# Designing a minibinder against a Methanosphaera metal-binding protein

The target is a metal-binding protein from Methanosphaera.

Target sequence: MSNIEYEVKRQRKTLTTKEFYDRFSNFEVVQGYCRGCSRYNTNYSCSPLDIDIQNYIESYDYIDIVITQLFFNKEDYQAIYSPDELNDILNNTFFIEKKKTVDILLDEEKKYVKSECITGPCNYCRSDCKKEYDECIHPEIRRYSLASLGIDSAKILKDLFNIDLILIEGKLPKYLNNVSSILYSK

Starting minibinder: MKKVIAVQYDSRVEFYVLDGEDSDEYTVKTYDINPLTGEESEIFAKKIPRDIVEEALEFLRSR

The two are predicted to dock like this:
Amino acid sequence: MSNIEYEVKRQRKTLTTKEFYDRFSNFEVVQGYCRGCSRYNTNYSCSPLDIDIQNYIESYDYIDIVITQLFFNKEDYQAIYSPDELNDILNNTFFIEKKKTVDILLDEEKKYVKSECITGPCNYCRSDCKKEYDECIHPEIRRYSLASLGIDSAKILKDLFNIDLILIEGKLPKYLNNVSSILYSK
Amino acid sequence: MKKVIAVQYDSRVEFYVLDGEDSDEYTVKTYDINPLTGEESEIFAKKIPRDIVEEALEFLRSR
């Protein structure tokens, strides 16, 4: 059981949905690497989507983008970890902090006339709902990921927050980032 | 020797496992949480052709 210490930094920025889509939609590139994802074409919240993505996003007035960064100590991000060790570390670090951010954003949905969080792919009906159903049977619960909407999260991190994405290749990276958001109209 | 790459996306982590240098596919595993309940998601695993995964990883590395 890993006892990895970390520090958390949260940042938040607001854009109009029109500016957000114009700057960060990169459908061809994002769908390109979504094909390498285990959840591609398995559920109604992951790529490929059968909705008008631009209209979905721009039907809201604003988007708040929330970045949650975790910073690790040098002795921890220099070590090599097995996949099981990495997963255990992530369950005790990244996913703890992601849940906190998601809980905040889901509570914020209640403040607006019209709103919807983009928190990551839906896990409500288990992973393969396209095997079970011809359409999403829980449209009020389903939430999308930024990637499923063709949004370039790496560009968001770089352009808005000056954060470089780091790939994990057997080591814990110096930092991890969760990118979440809430679409809303006042 | 297994090759394992972990990629942190905006909301989840994917593990790409190649069981041998000559294998023609990756086992791709997803870890995530259920945003409504807060429970950790089951591991989602799928076999994906090697060329598709390596093309996707090349896009990620080039960013």

Every structure and every change in binding here is a computer's prediction, not an experimental observation.

## The third and fourth strands

We begin with Y31F, on the binder's third strand, where the tyrosine rests against the target's N87 and F95. Computed binding holds about level, so the starting design remains the current lead. Phenylalanine keeps the same partners, suggesting that the hydroxyl adds little.

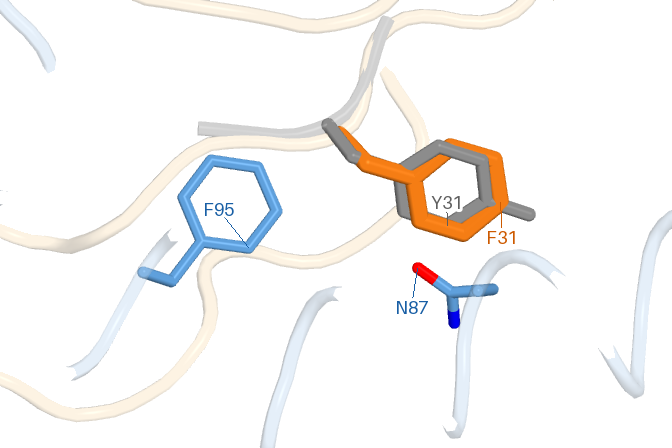
Y31F beside the target's N87 and F95, with the old side chain gray, the new one orange and target residues blue. In every panel, a dashed line is a polar contact in that particular model; the description keeps to bonds found in a majority of the models.

Next comes F44A, on the fourth strand, where the ring lies against the target's R39 and S127. Computed binding goes up, and this mutant becomes the lead. Alanine touches S38 and R39, while the binder's I43 gains contact with R39 and its E40 reaches the target's F95. Perhaps the bulky ring was keeping the strand from settling.

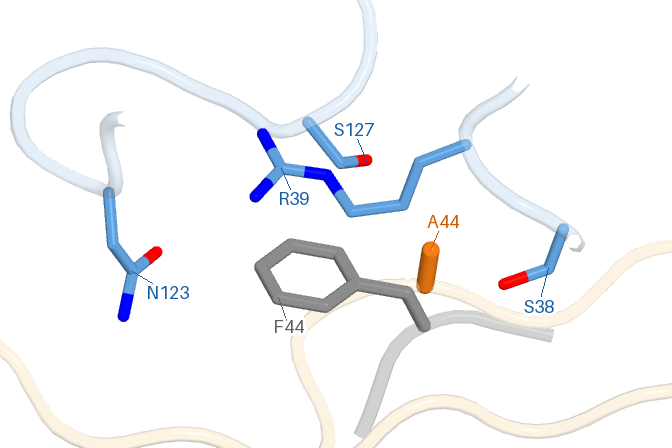
F44A with the target's S38, R39, N123 and S127.

Now take I43M and A45D in that strand, with A56I in the helix. I43 touches the target's R39 and N123, A45 grazes S38, and A56 meets Y33. This mutant is less likely to bind, by the model, and we drop it. Methionine loses N123, aspartate finds no steady partner, and isoleucine adds G36. We can't pin the decline on any one replacement.

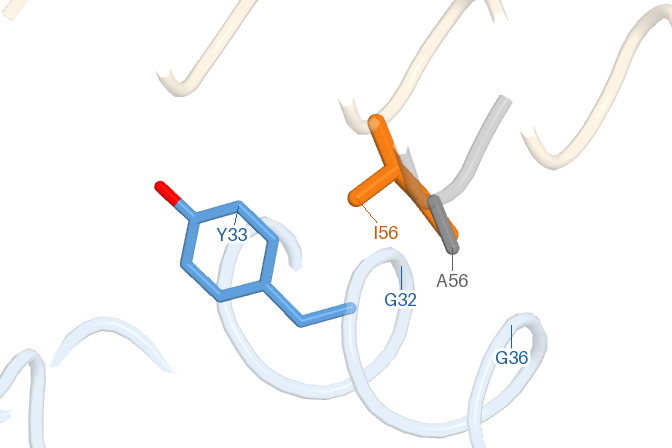
A56I with the target's G32, Y33 and G36.

## The first two strands and their surroundings

In the first strand, A6F replaces a small side chain lying against the target's I168. Up goes computed binding, and we have a new lead. The ring reaches the target's L86, L90, P173 and L176, so it probably fills a hydrophobic space that alanine left open.

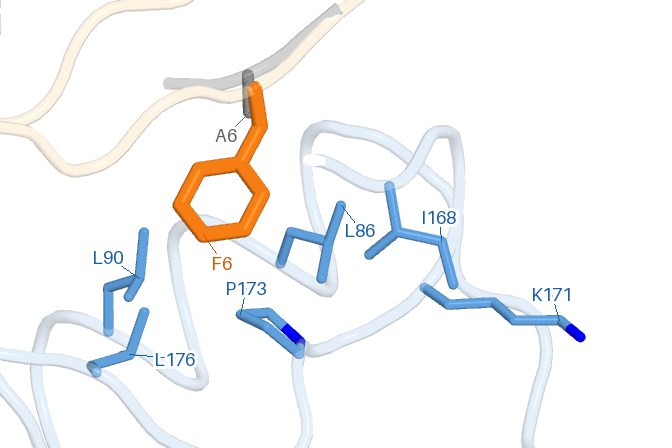
A6F among the target's L86, L90, I168, K171, P173 and L176.

The next mutant combines Q8P, E14N and E40P. Q8, in the first strand, touches the target's F94 and L176 and hydrogen-bonds to the N177 backbone. E14, in the second, bonds to Y33, while E40, in the fourth, bonds to N91 and touches F95. Computed binding scarcely moves, and the lead stands. Asparagine keeps the Y33 bond, and the prolines keep the packing but give up the hydrogen bonds, which may therefore be dispensable.

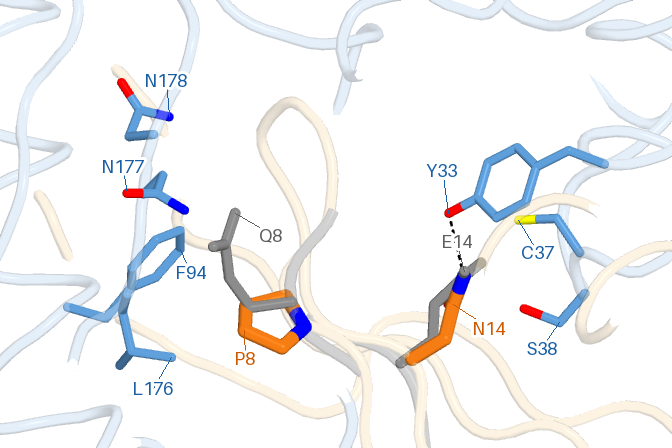
Q8P and E14N with the target's Y33, C37, S38, F94, L176, N177 and N178.

What about Y9H? This first-strand tyrosine sits against the target's Y33, A154 and L165. Computed binding goes down, so tyrosine stays. Histidine holds on to Y33 and bonds to S153, but loses A154 and L165. The new polar contact apparently can't repay that lost hydrophobic packing.

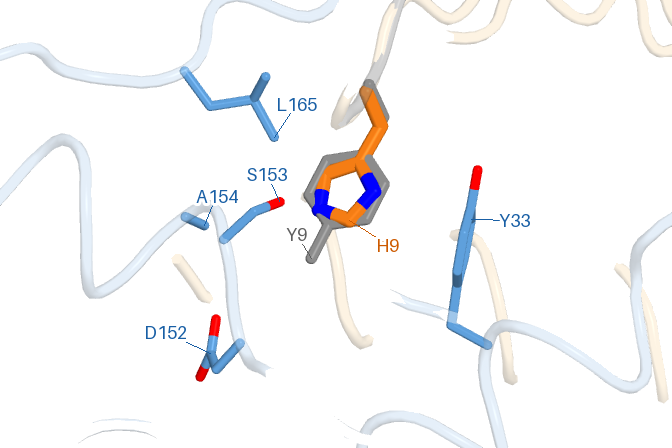
Y9H with the target's Y33, D152, S153, A154 and L165.

Now consider Q8N, R12M, S41Q and L60Y together. Q8 has the contacts we just saw, and second-strand R12 touches the target's P121 and bonds to S145. Fourth-strand S41 skims R126, and L60 in the helix meets Y33 and L165. By the model, this mutant is far less likely to bind, and it is discarded. Position 8 loses F94, methionine loses the S145 bond, and position 60 trades Y33 for L167, while glutamine makes only glancing contacts. The binder's Y9 also slips off A154 and L165. Any of these changes could contribute.

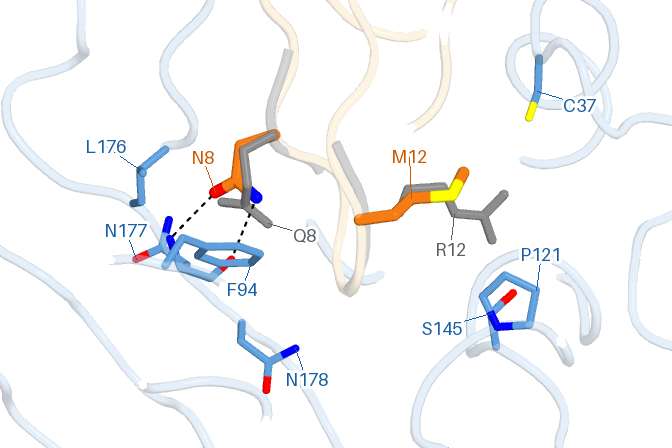
Q8N and R12M with the target's C37, F94, P121, S145, L176, N177 and N178.

With Y9K we return to the tyrosine that spans the target's Y33, A154 and L165. Computed binding goes down sharply, and the lead is unchanged. Lysine retains only Y33, and the binder's F6 and Q8 lose L86 and F94, respectively. Both replacements of Y9 suggest that this patch favors a large, uncharged ring, with a flexible charged chain the poorer substitute.

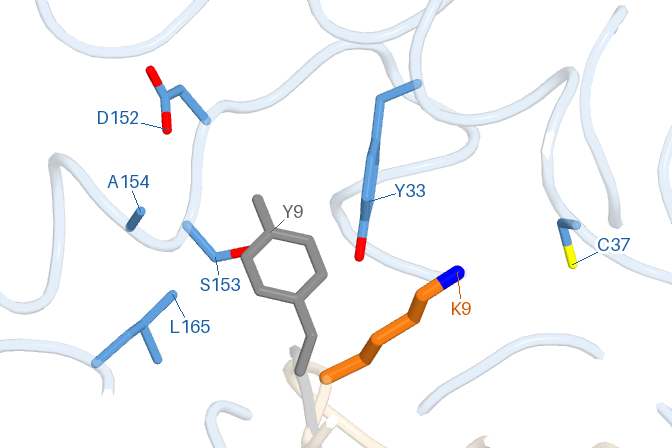
Y9K with the target's Y33, C37, D152, S153, A154 and L165.

Here is E14N alone, at the glutamate that hydrogen-bonds to the target's Y33. The mutant is about as likely to bind, by the model, and isn't adopted. Asparagine makes the same bond, so the negative charge seems unnecessary.

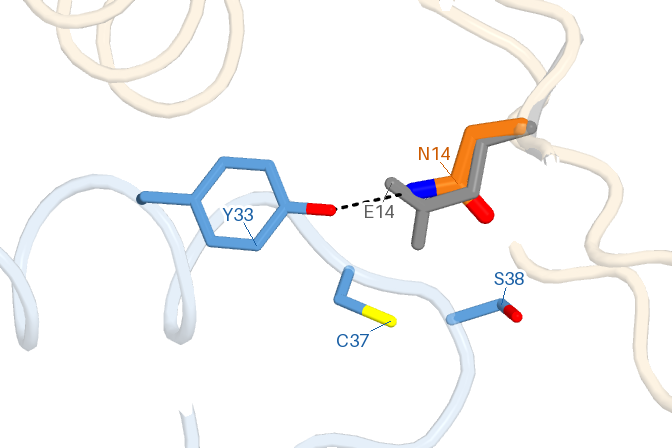
E14N with the target's Y33, C37 and S38.

## The loops and nearby strands

We turn to N34G in the third strand, T37A in the following loop, S41E in the fourth strand and R61H in the helix. N34, T37 and S41 only brush the target's N123, K99 and R126, respectively, while R61 lies against L167. Computed binding goes down a long way, and we keep none of them. Glycine, alanine and histidine retain the old contacts. The new glutamate bonds to the target's N91 as the binder's E40 loses that bond, and the binder's F15 loses N87 and L90. These shifts don't clearly explain so large a fall.

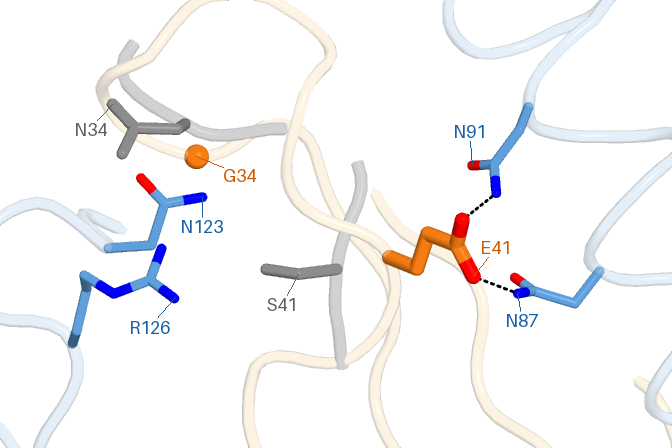
N34G and S41E with the target's N87, N91, N123 and R126.

D10N sits in the loop between the first two strands. The aspartate touches the target's S153 and hydrogen-bonds to the backbones of A147 and V179. The model makes this mutant less likely to bind, so D10 stays. Asparagine bonds to S153 but loses both backbone links. A carboxylate is a strong acceptor for backbone NH groups, which may be why a neutral amide of similar size does less well.

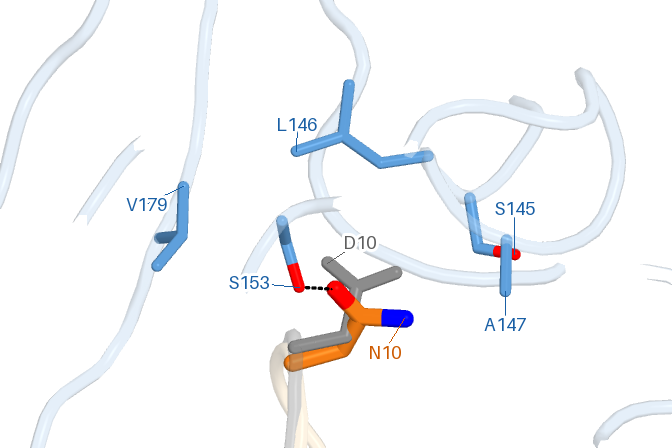
D10N with the target's S145, L146, A147, S153 and V179.

The next mutant joins S11G, in the same loop, with E14N, E40P and A45S. The backbone of S11 bonds to the target's K98, E14 bonds to Y33, E40 meets N91 and F95, and A45 grazes S38. Computed binding goes up, and all four enter the lead. Their partners stay the same, though proline gives up the hydrogen bond to N91. Elsewhere, the binder's P35 gains the target's K99 and Y124, and its L60 gains L167. Glycine might ease the turn and proline might stiffen its own segment, but neither is tested alone.

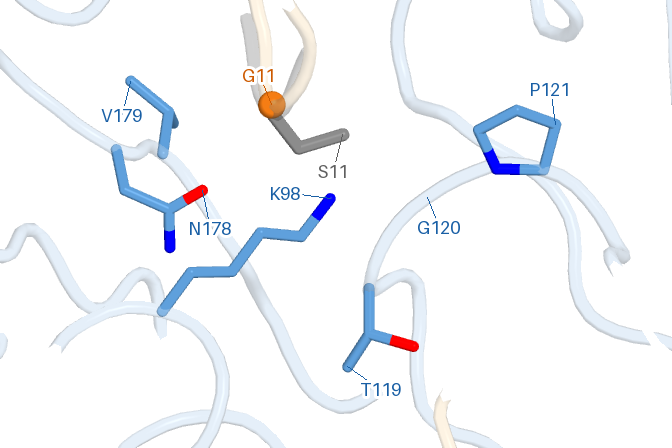
S11G with the target's K98, T119, G120, P121, N178 and V179.

## Across the sheet

Now we combine Q8P, F15Q and I33L. Q8 still meets the target's F94, L176 and N177, and second-strand F15 touches P83, L86 and N87. Third-strand I33 lies against F95, K98 and K99, with a backbone bond to N123. This mutant is more likely to bind, by the model, and takes over as lead. Proline touches F94 and I168, glutamine only skims N87, and leucine keeps the packing without the N123 bond. Meanwhile the binder's F6 gains P83, and its I5 gains L167 and E169. The first strand may be seating better, though no single replacement can claim the credit.

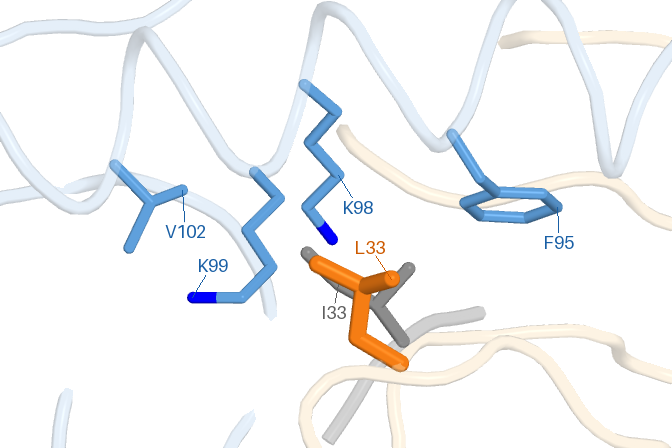
I33L with the target's F95, K98, K99 and V102.

V4I enlarges a first-strand side chain resting on the target's P83. Computed binding is essentially unchanged, and valine stays. Isoleucine also touches just P83, so the extra carbon seems to find nothing new.

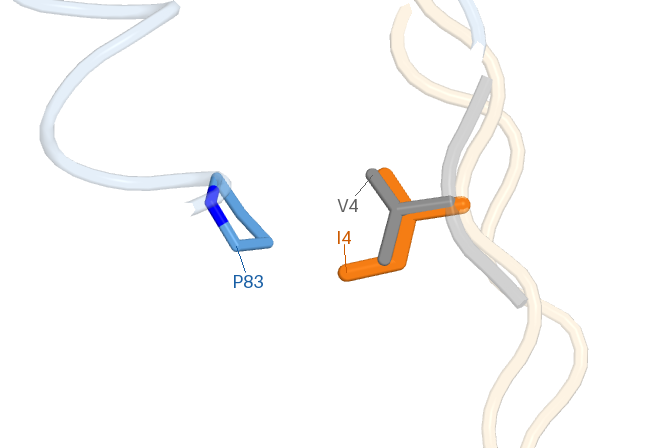
V4I beside the target's P83.

Along the same strand, V7A trims a side chain that meets the target's L167. Computed binding stays roughly where it was, as does the lead. Alanine hardly reaches L167, while the binder's Y9 and R12 gain hydrogen bonds to S153 and S145, respectively. The valine contact may be minor, or those gains may offset its loss.

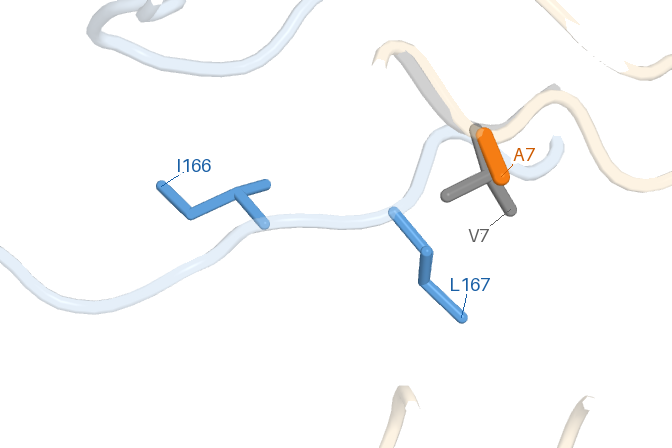
V7A with the target's I166 and L167.

Then we have I5R, D10E and V13T. First-strand I5 touches the target's L167 and E169. D10 now bonds to S145 and the backbones of L146 and A147, and second-strand V13 lies against L90, F94 and F95. Computed binding goes down, and the mutant is set aside. Arginine forms a salt bridge with E169 but loses L167. Glutamate keeps the A147 bond, trading the S145 and L146 bonds for others, and threonine loses F94. The binder's F6 also loses P83 and I168, including a backbone bond to the latter. Weaker hydrophobic packing is a plausible cause, but these replacements aren't separated.

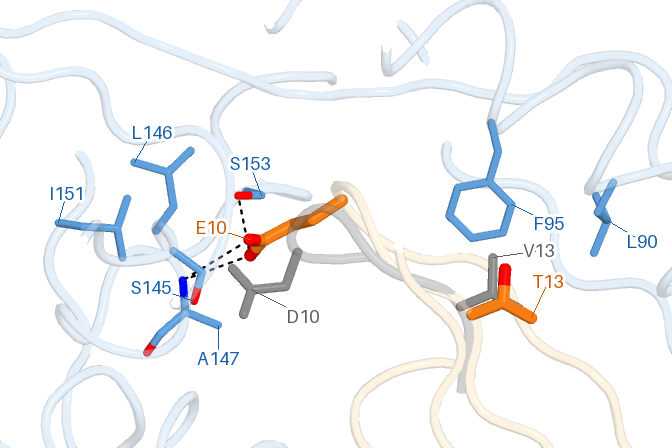
D10E and V13T with the target's L90, F95, S145, L146, A147, I151 and S153.

## What this target wants

The best design carries A6F, Q8P, S11G, E14N, F15Q, I33L, E40P, F44A and A45S. By the model, it is far more likely to bind than the start, and its interface is predicted with confidence.

Final minibinder: MKKVIFVPYDGRVNQYVLDGEDSDEYTVKTYDLNPLTGEPSEIASKKIPRDIVEEALEFLRSR

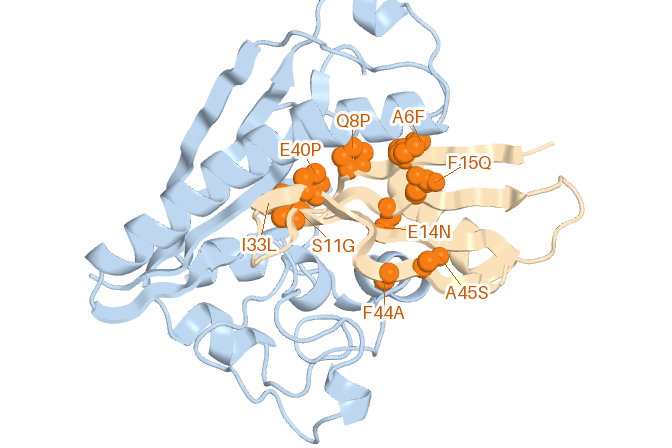
The final complex, with the target pale blue, the binder pale orange and side chains that differ from the start as orange spheres.

The clearest preferences come from single replacements. The predictions favor a large hydrophobic ring at binder position 6, against the target's L86 and L90, and tyrosine at 9, across Y33, A154 and L165. They favor aspartate at 10, bonding to the target's backbone around A147, and a small side chain at 44, beside R39.

Less directly, they support nonpolar packing from binder positions 8, 13, 31, 33 and 40 around the target's F94 and F95, and from 5 and 60 near L167. Position 14 can bond to the target's Y33 with either an acid or an amide, and positions 4, 7 and 31 tolerate the modest changes tried.

The predictions argue against histidine or lysine at 9, asparagine at 10 and phenylalanine at 44. And be wary of trading hydrophobic contact for a new hydrogen bond or salt bridge, since such a gain can come with lower computed binding.